# An antibody Fv against a staphylococcal CHAP domain-containing protein

Our target is a CHAP domain-containing protein from Staphylococcus: MKYNTYAKGQCTYYVFDRVKEDHHLISNQWGDAKYWANKAKKQGYTVNENPTKGSILHYPKGKHGHVAYVEQVNNDGSLIVSDMNFRKPYEITTRFVDVYQVDQFNYIHPKSNTDMT

Our starting Fv, with heavy (HC) and light (LC) chains each numbered sequentially: VH: EVQLQESGPSLVKPSQTLSLTCSVTGDSIKKYYWSWIRKFPGNKLEYMGYIKRKGGTYYHPSLKSRISITRDTSKNQYYLQLNSVTTEDTATYYCARNSGGYWGQGTSVTVSS VL: DIVLTQSPATLSVTPGDSVSLSCRASQSITNSLHWYQQKSHESPRLLIKYTQFLESGIPSRFSGSGSGTDFTLSINSVETEDFGMYFCQQSYNDPYTFGGGTKLEIK

In silico complex, binder last:
């Protein structure tokens, strides 16, 4: 099943679609963002502290957690990410993540879409 | 608040070594890359080099044979050493966090006999 | 070295005008372009990083746009505190380089 089952307006919905646009896949059944890293690990996805373009920045704290798509890794190790519902539902933002903050997150690495067919 | 302050001589004779210190307060120098930048008469800016979080360095190729950037993490300071100076090294020298958000006030250095 | 060409060299405006400052790179630098303000007798102040990201504490009347080789700093409704020099700087390739600057002055 490759369709998006995450709640519209939420970061999970946005990241699922963004990963799909990049020809990669993640599960449509990981639930709230806070659970994504553990669910991904149990399903054989690589989860580590090393961001790459196309990986998912994972923040597990708060009521639901948060996820963002890593758009760019800069020379000094800082990031540019995109997400939804960082400020309010349905709003897409592009944000700068300082190199100091990068080490405070884990990163989920999607699998190739061809591996999921 | 992060603050940077340059210190060192305002006058250096040709062929001598220019040595400057940047004292950093409000954050640990181990967290970021730290730069030396100079502004020549006529408002031309040159990015001289930087020291990385793990202590490695990058130097502008035109300066590579005579520049050294080092640090002392226990004093939260980093340093510029520029050997064999000439009058063409006369400039205002700035220390800055490499991301560009914090700069020292600048120190004017004249190279003259 | 990547050359950054800023234009115009001087821009004279009245407070309240909206202005755009140009920076052109000699080769593509993707979005690795940063904007600084420098007032007389002060150190440079970072305004915009990576083309569009406003530095903390910088008023929202400043914005940046562009990509590749052509970049713009925009100031919506110039205030008297905005007069001074503006420099672009690239961090795409070593050595990092600065543009020659644009002077924003009161008409």
């Amino acid at each position: 099943m490759k369709y998006n089952t995450y709640a519209k307006g939420q970061c999970t919905y946005y990241v699922f679609d963004r990963v799909k646009e990049d020809h990669h896949l993640i599960s449509n059944q990981w639930g709230d963002a806070k659970y994504w890293a553990n669910k991904a690990k149990k399903q054989g996805y690589t989860v580590n502290e090393n961001p790459t373009k196309g990986s998912i920045l994972h923040y597990p704290k708060g009521k639901h957690g948060h996820v963002a798509y890593v758009e760019q890794v800069n020379n000094d190790g800082s990031l540019i990410v995109s997400d939804m519902n960082f400020r309010k539902p349905y709003e897409i933002t592009t944000r700068f993540v300082d190199v100091y903050q990068v080490d405070q997150f884990n990163y989920i690495h999607p699998k190739s879409n061809t591996d999921m067919t | 608040e992060v603050q940077l302050q340059e210190s060192g001589p305002s006058l250096v004779k040709p062929s001598q070594t220019l040595s400057l210190t940047c004292s950093v307060t409000g954050d640990s120098i181990k967290k970021y890359y730290w730069s030396w930048i100079r502004k020549f008469p006529g408002n031309k800016l040159e990015y001289m080099g930087y020291i990385k979080r793990k202590g490695g360095t990058y130097y502008h190729p035109s300066l590579k044979s005579r520049i050294s950037i080092t640090r002392d993490t226990s004093k939260n300071q980093y340093y510029l050493q520029l050997n064999s100076v000439t009058t063409e090294d006369t400039a205002t020298y700035y220390c800055a966090r490499n991301s560009g958000g914090y700069w020292g006030q600048g120190t004017s250095v004249t190279v003259s006999s | 070295d990547i050359v950054l060409t800023q234009s115009p060299a001087t821009l004279s405006v009245t407070p309240g005008d909206s202005v755009s400052l140009s920076c052109r790179a000699s080769q593509s630098i993707t979005n690795s372009l940063h904007w600084y303000q420098q007032k007389s007798h002060e150190s440079p102040r970072l305004l915009i990083k990576y083309t569009q990201f406003l530095e903390s504490g910088i008023p929202s009347r400043f914005s940046g746009s562009g990509s590749g080789t052509d970049f713009t700093l925009s100031i919506n409704s110039v205030e008297t505190e905005d007069f001074g020099m503006y420099f672009c700087q690239q961090s795409y390739n070593d050595p990092y380089t600065f543009g020659g600057g644009t002077k924003l002055e009161i008409k």

Every structure here was predicted, and every outcome reflects a model's score for the interface rather than a measurement.

## Trial 1

We began with LC Y50I, in CDR-L2, where the tyrosine lay against target N74, I80 and F96. By the score, this was far inferior to the starting design, our first reference. The model could no longer place the antibody reliably. Isoleucine is greasy too, but probably lacks the reach and flat face to cover that patch.

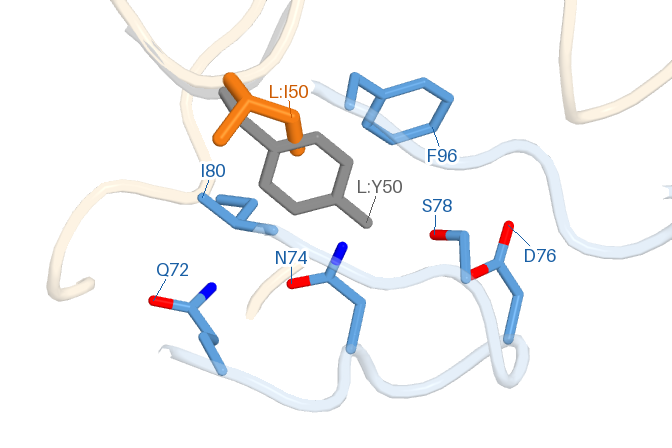
LC Y50I on the reference pose near target N74, I80 and F96, with the old side chain gray, the new one orange and the target blue. Each close-up shows one of several predicted models, with close polar atoms joined by dashes; some don't hold up in repeat predictions, and the text doesn't count them.

## Trial 2

Next, HC Y33P/LC Y50I added a CDR-H1 proline in place of a tyrosine resting on target D76. The pair was far inferior, with no dependable pose. Since LC Y50I did that alone, we learned little about the proline.

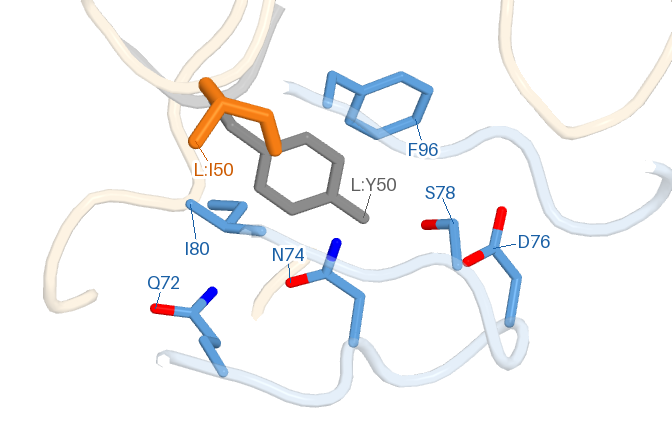
LC Y50I, laid onto the reference pose beside target N74, I80 and F96.

## Trial 3

In HC R97H/LC K49I, the CDR-H3 arginine had grazed target D98, and the framework lysine had leaned on target F96. The score marked this as greatly inferior, and the binding mode became uncertain. Both edits removed long, positive side chains, and either could have been responsible.

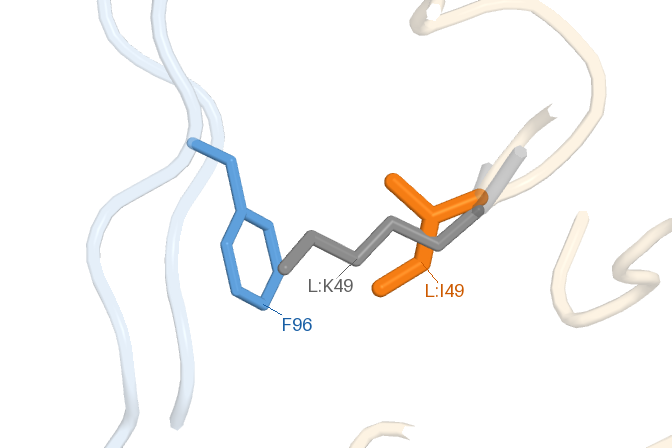
LC K49I with target F96.

## Trial 4

Now take HC Y33R/LC F53Y. The HC tyrosine had touched target D76, while the CDR-L2 phenylalanine had covered target I80, T94, R95 and F96. The result was far inferior, without a trustworthy complex. Burying a new hydroxyl against a largely nonpolar patch may be costly, though the arginine could also have mattered.

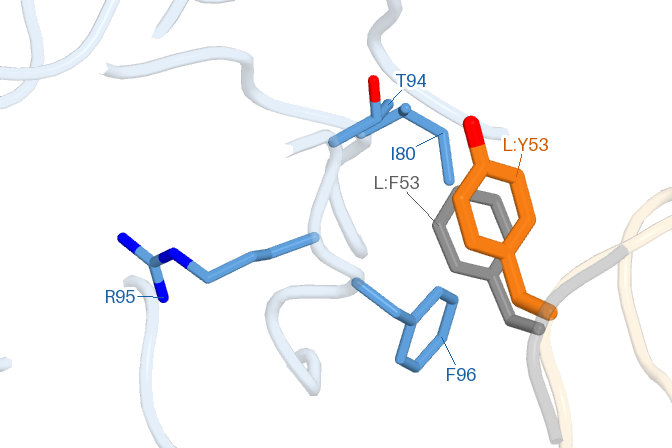
LC F53Y beside target I80, T94, R95 and F96.

## Trial 5

LC N31V/F53Y paired that same tyrosine with an edit in CDR-L1, where the asparagine had hydrogen-bonded to target Q72. Against the reference, it was inferior by a wide margin. No clear pose emerged. Valine's side chain cannot make that bond, so we had two plausible causes.

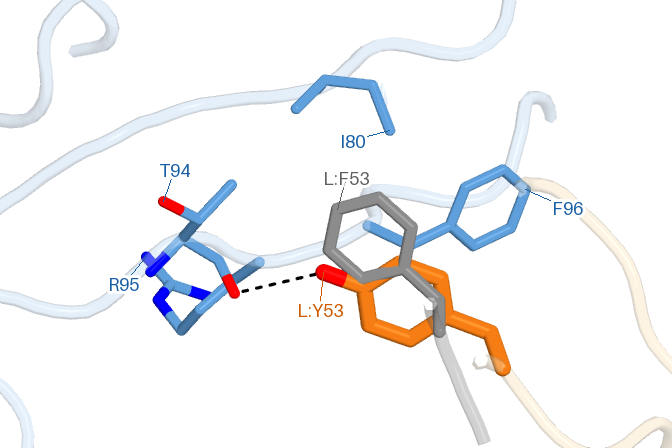
LC F53Y and the target patch of I80, T94, R95 and F96.

## Trial 6

With HC Y32R/LC F53Y, the partner edit replaced a CDR-H1 tyrosine lying against target V99 and Y100. Once more the score was far inferior and the placement unreliable. The shared LC F53Y became the natural suspect, although it had not been tested alone.

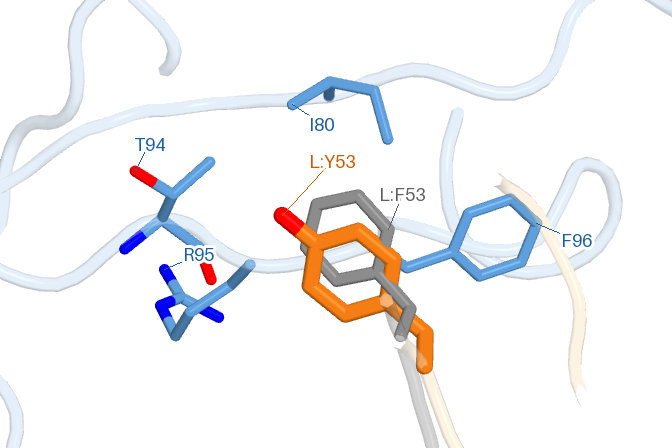
Target I80, T94, R95 and F96 around LC F53Y.

## Trial 7

LC F53V/Y96W shrank the residue covering target I80 and its neighbors, and enlarged a CDR-L3 tyrosine that brushed target N75. This proved far inferior, and the model settled on no convincing arrangement. Valine may have left the patch exposed, or tryptophan may have crowded the target loop.

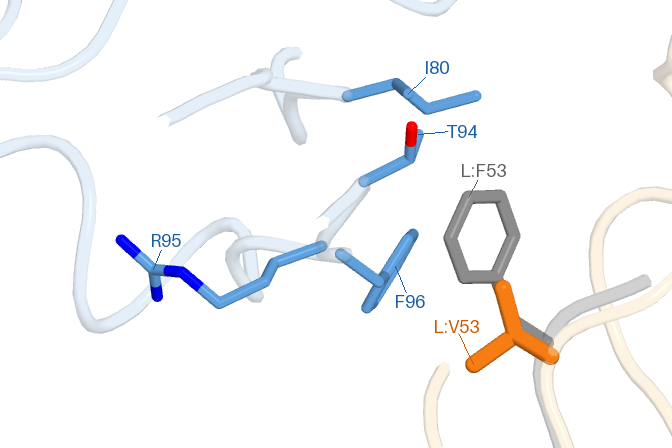
LC F53V on the reference pose, with target I80, T94, R95 and F96.

## Trial 8

LC Y50F/F53G changed both CDR-L2 rings that had shared target I80 and F96. By the score it was much inferior, and its pose was doubtful. Losing a whole ring to glycine seems the likelier cause, but we cannot exclude a role for the missing hydroxyl.

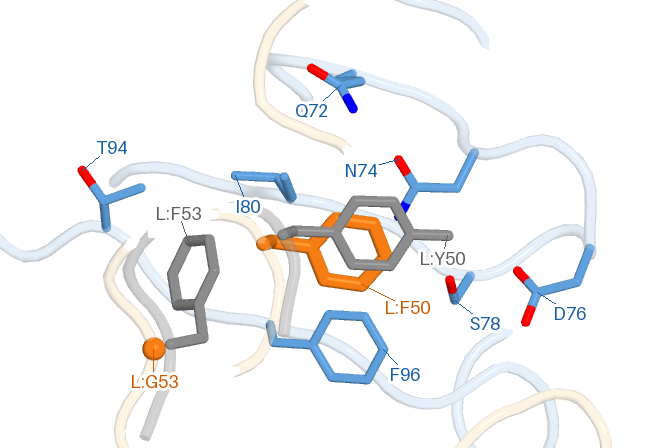
LC Y50F/F53G on the reference pose, near target N74, I80, T94 and F96.

## Trial 9

HC Y32K/LC Y92W replaced the tyrosine on target V99 and Y100, along with a CDR-L3 tyrosine at the fringe of target N75. The score was essentially level, so we kept the reference. The lysine retained both contacts, presumably through its long carbon chain, and LC W92 made a backbone hydrogen bond to target N75. Apparently HC position 32 did not need a ring.

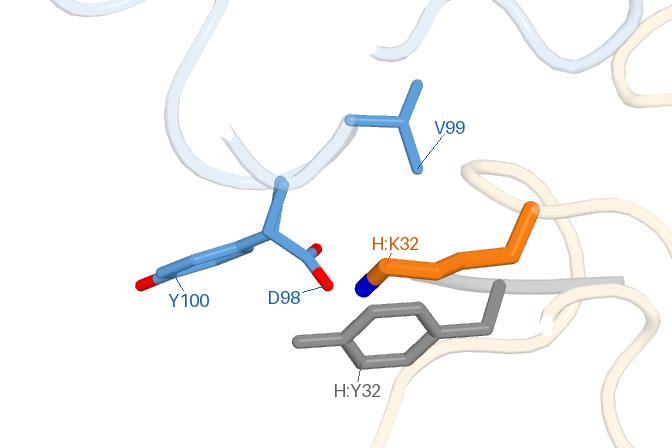
HC Y32K with target D98, V99 and Y100.

## Trial 10

In LC Y50N/Y92F, the first tyrosine had contacted target N74, I80 and F96, and the second had just reached target N75. This variant came out far inferior, with no credible docking. Position 92 had already accepted another ring, which points toward the small, polar asparagine at 50.

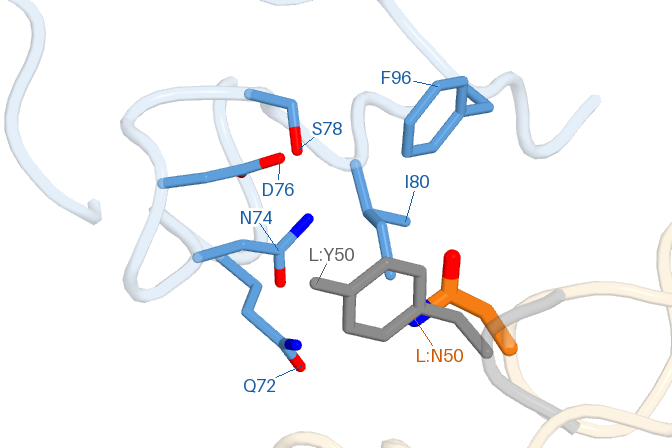
LC Y50N on the reference pose, facing target N74, I80 and F96.

## Trial 11

Then came HC Y33N alone, replacing the ring that rested on target D76. It was superior by the score and became the reference. The asparagine only skimmed D76. Meanwhile, HC Y32 traded target V99 for D98, and LC F53 lost contact with target F96. Perhaps a smaller polar residue suited this polar loop, but the contacts do not clearly explain the gain.

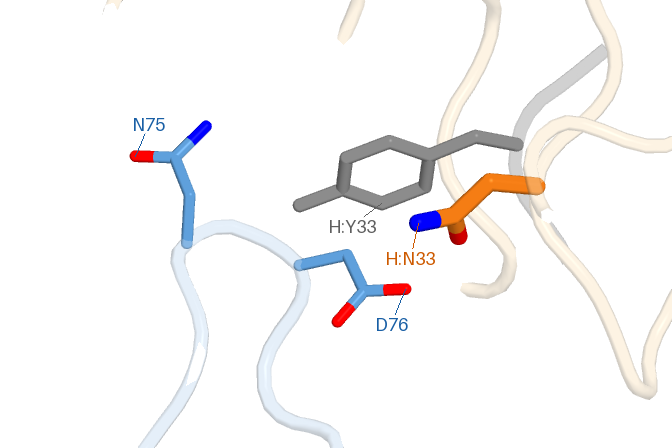
HC Y33N beside target N75 and D76.

## Trial 12

Consider HC R53A/LC Y92L. The CDR-H2 arginine had lain against target V99 and Y100 and formed a salt bridge with target D103; the tyrosine had grazed target N75. The pair scored about even, and we left it behind. The alanine made no lasting contact, but LC S91 and L92 made backbone hydrogen bonds to target N75. Other contacts shifted too, so the salt bridge was either dispensable or compensated.

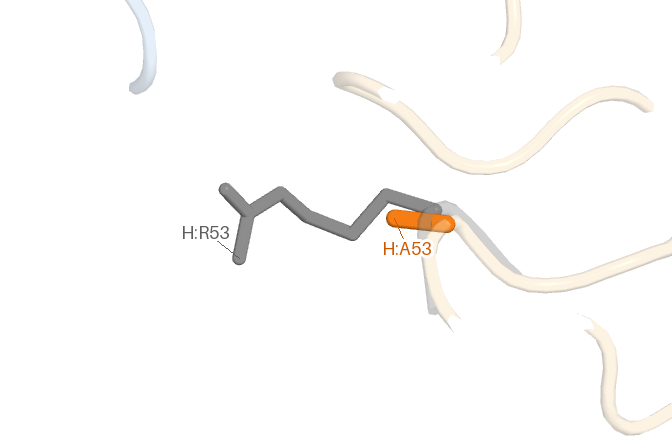
HC R53A, with the old binder laid onto the new pose and no target residue close enough to draw.

## Trial 13

LC N31V/F53Y returned on the HC Y33N background, where the asparagine still bonded to target Q72 and the phenylalanine covered target I80, T94 and R95. It was far inferior to the reference, again without a reliable pose. The HC change evidently could not offset the lost amide, the added hydroxyl, or both.

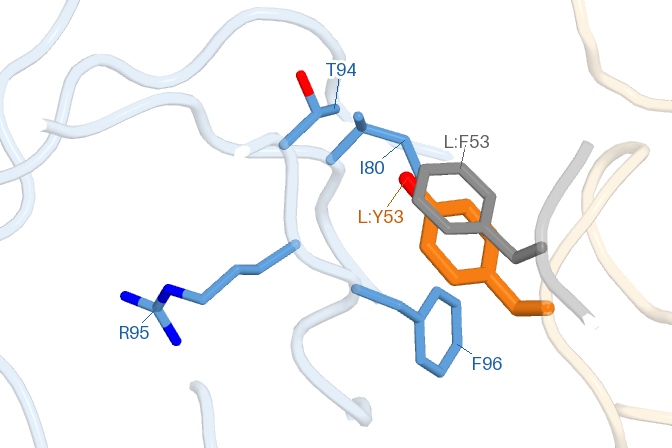
LC F53Y next to target I80, T94, R95 and F96.

## Trial 14

HC Y32T/LC S32H replaced a tyrosine then lying on target D98 and Y100, and a CDR-L1 serine just touching target Q72. The score judged it superior, and both edits entered the reference. The threonine hydrogen-bonded to the backbone of target D76, while the histidine lightly touched target Q72 and N74. HC D27 gained packing and a hydrogen bond with target Y100, and HC K31 took over the target D103 salt bridge from HC R53. CDR-H1 may have seated better, though neither edit can take sole credit.

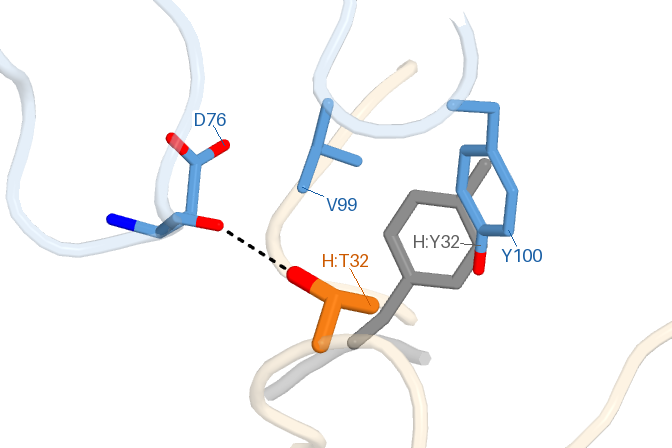
HC Y32T with target D76, V99 and Y100, the old binder laid onto the new pose.

## Trial 15

In HC D27R/N98Q, the CDR-H1 aspartate had packed and hydrogen-bonded with target Y100, and the CDR-H3 asparagine had scarcely reached target D76. This was far superior by the score, making it the reference. The arginine kept the packing but lost the bond. The longer glutamine hydrogen-bonded to target N75 and lay against D76. HC V2, T32 and N33 also gained packing on target Y100, V99 and D76, respectively. Extra reach and a more positive charge near an acidic surface could each have helped.

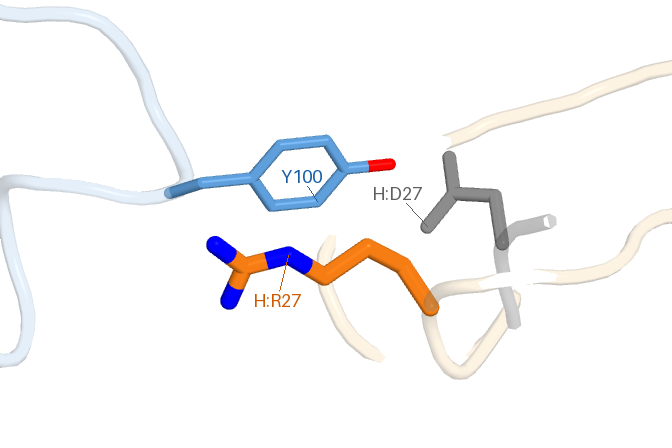
HC D27R beside target Y100.

## Trial 16

LC K49Q/Y50L changed the lysine on target F96 and the tyrosine spanning target N74, I80 and F96. It was far inferior, so the reference stood. The pose was again uncertain. As with isoleucine, leucine probably could not replace the ring, though losing the lysine may have contributed.

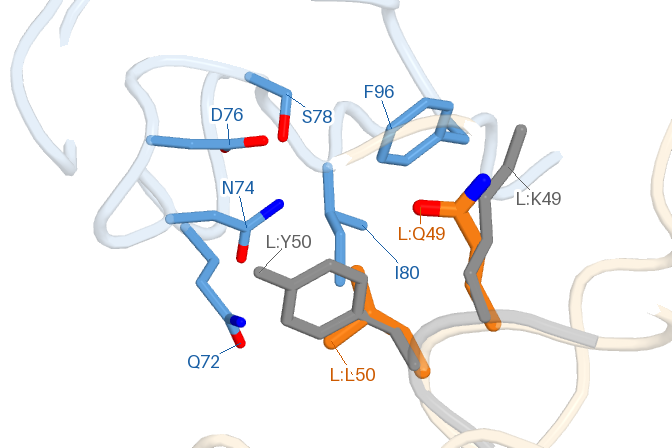
LC K49Q/Y50L near target N74, I80 and F96.

## What this target wants

The best design came from trial 15, carrying HC D27R/Y32T/Y33N/N98Q and LC S32H. It was far superior to the start by the score, with a confidently predicted interface.

Its sequence: VH: EVQLQESGPSLVKPSQTLSLTCSVTGRSIKKTNWSWIRKFPGNKLEYMGYIKRKGGTYYHPSLKSRISITRDTSKNQYYLQLNSVTTEDTATYYCARQSGGYWGQGTSVTVSS VL: DIVLTQSPATLSVTPGDSVSLSCRASQSITNHLHWYQQKSHESPRLLIKYTQFLESGIPSRFSGSGSGTDFTLSINSVETEDFGMYFCQQSYNDPYTFGGGTKLEIK

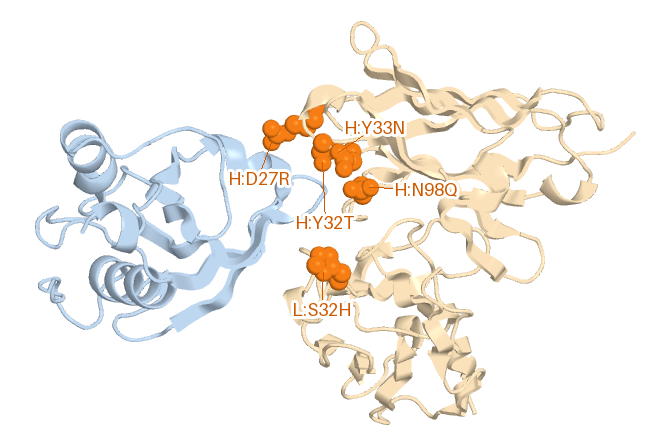
The final complex, with the target pale blue, the binder pale orange and the changed side chains as orange spheres.

So what do the predictions favor? On the target's strand surface around I80 and F96, they favor the aromatic rings of LC Y50 and F53, flanked by LC K49, with the LC N31 amide bonding to target Q72. Every variant that altered these positions was far inferior, so avoid shrinking the rings or adding a hydroxyl at 53. Remember, though, that only LC Y50I was tested alone.

At the target's N75–D76 loop, they favor hydrogen-bonding side chains: compact HC T32 and N33, the longer HC Q98, and the tyrosines HC Y50 and LC Y96. Around target D98, Y100 and D103, they favor long, positive ones, with HC R97 and K31 forming salt bridges and HC R27 lying against Y100. In short, keep the light chain's aromatic patch, and match the heavy chain to the polar, acidic surface beside it.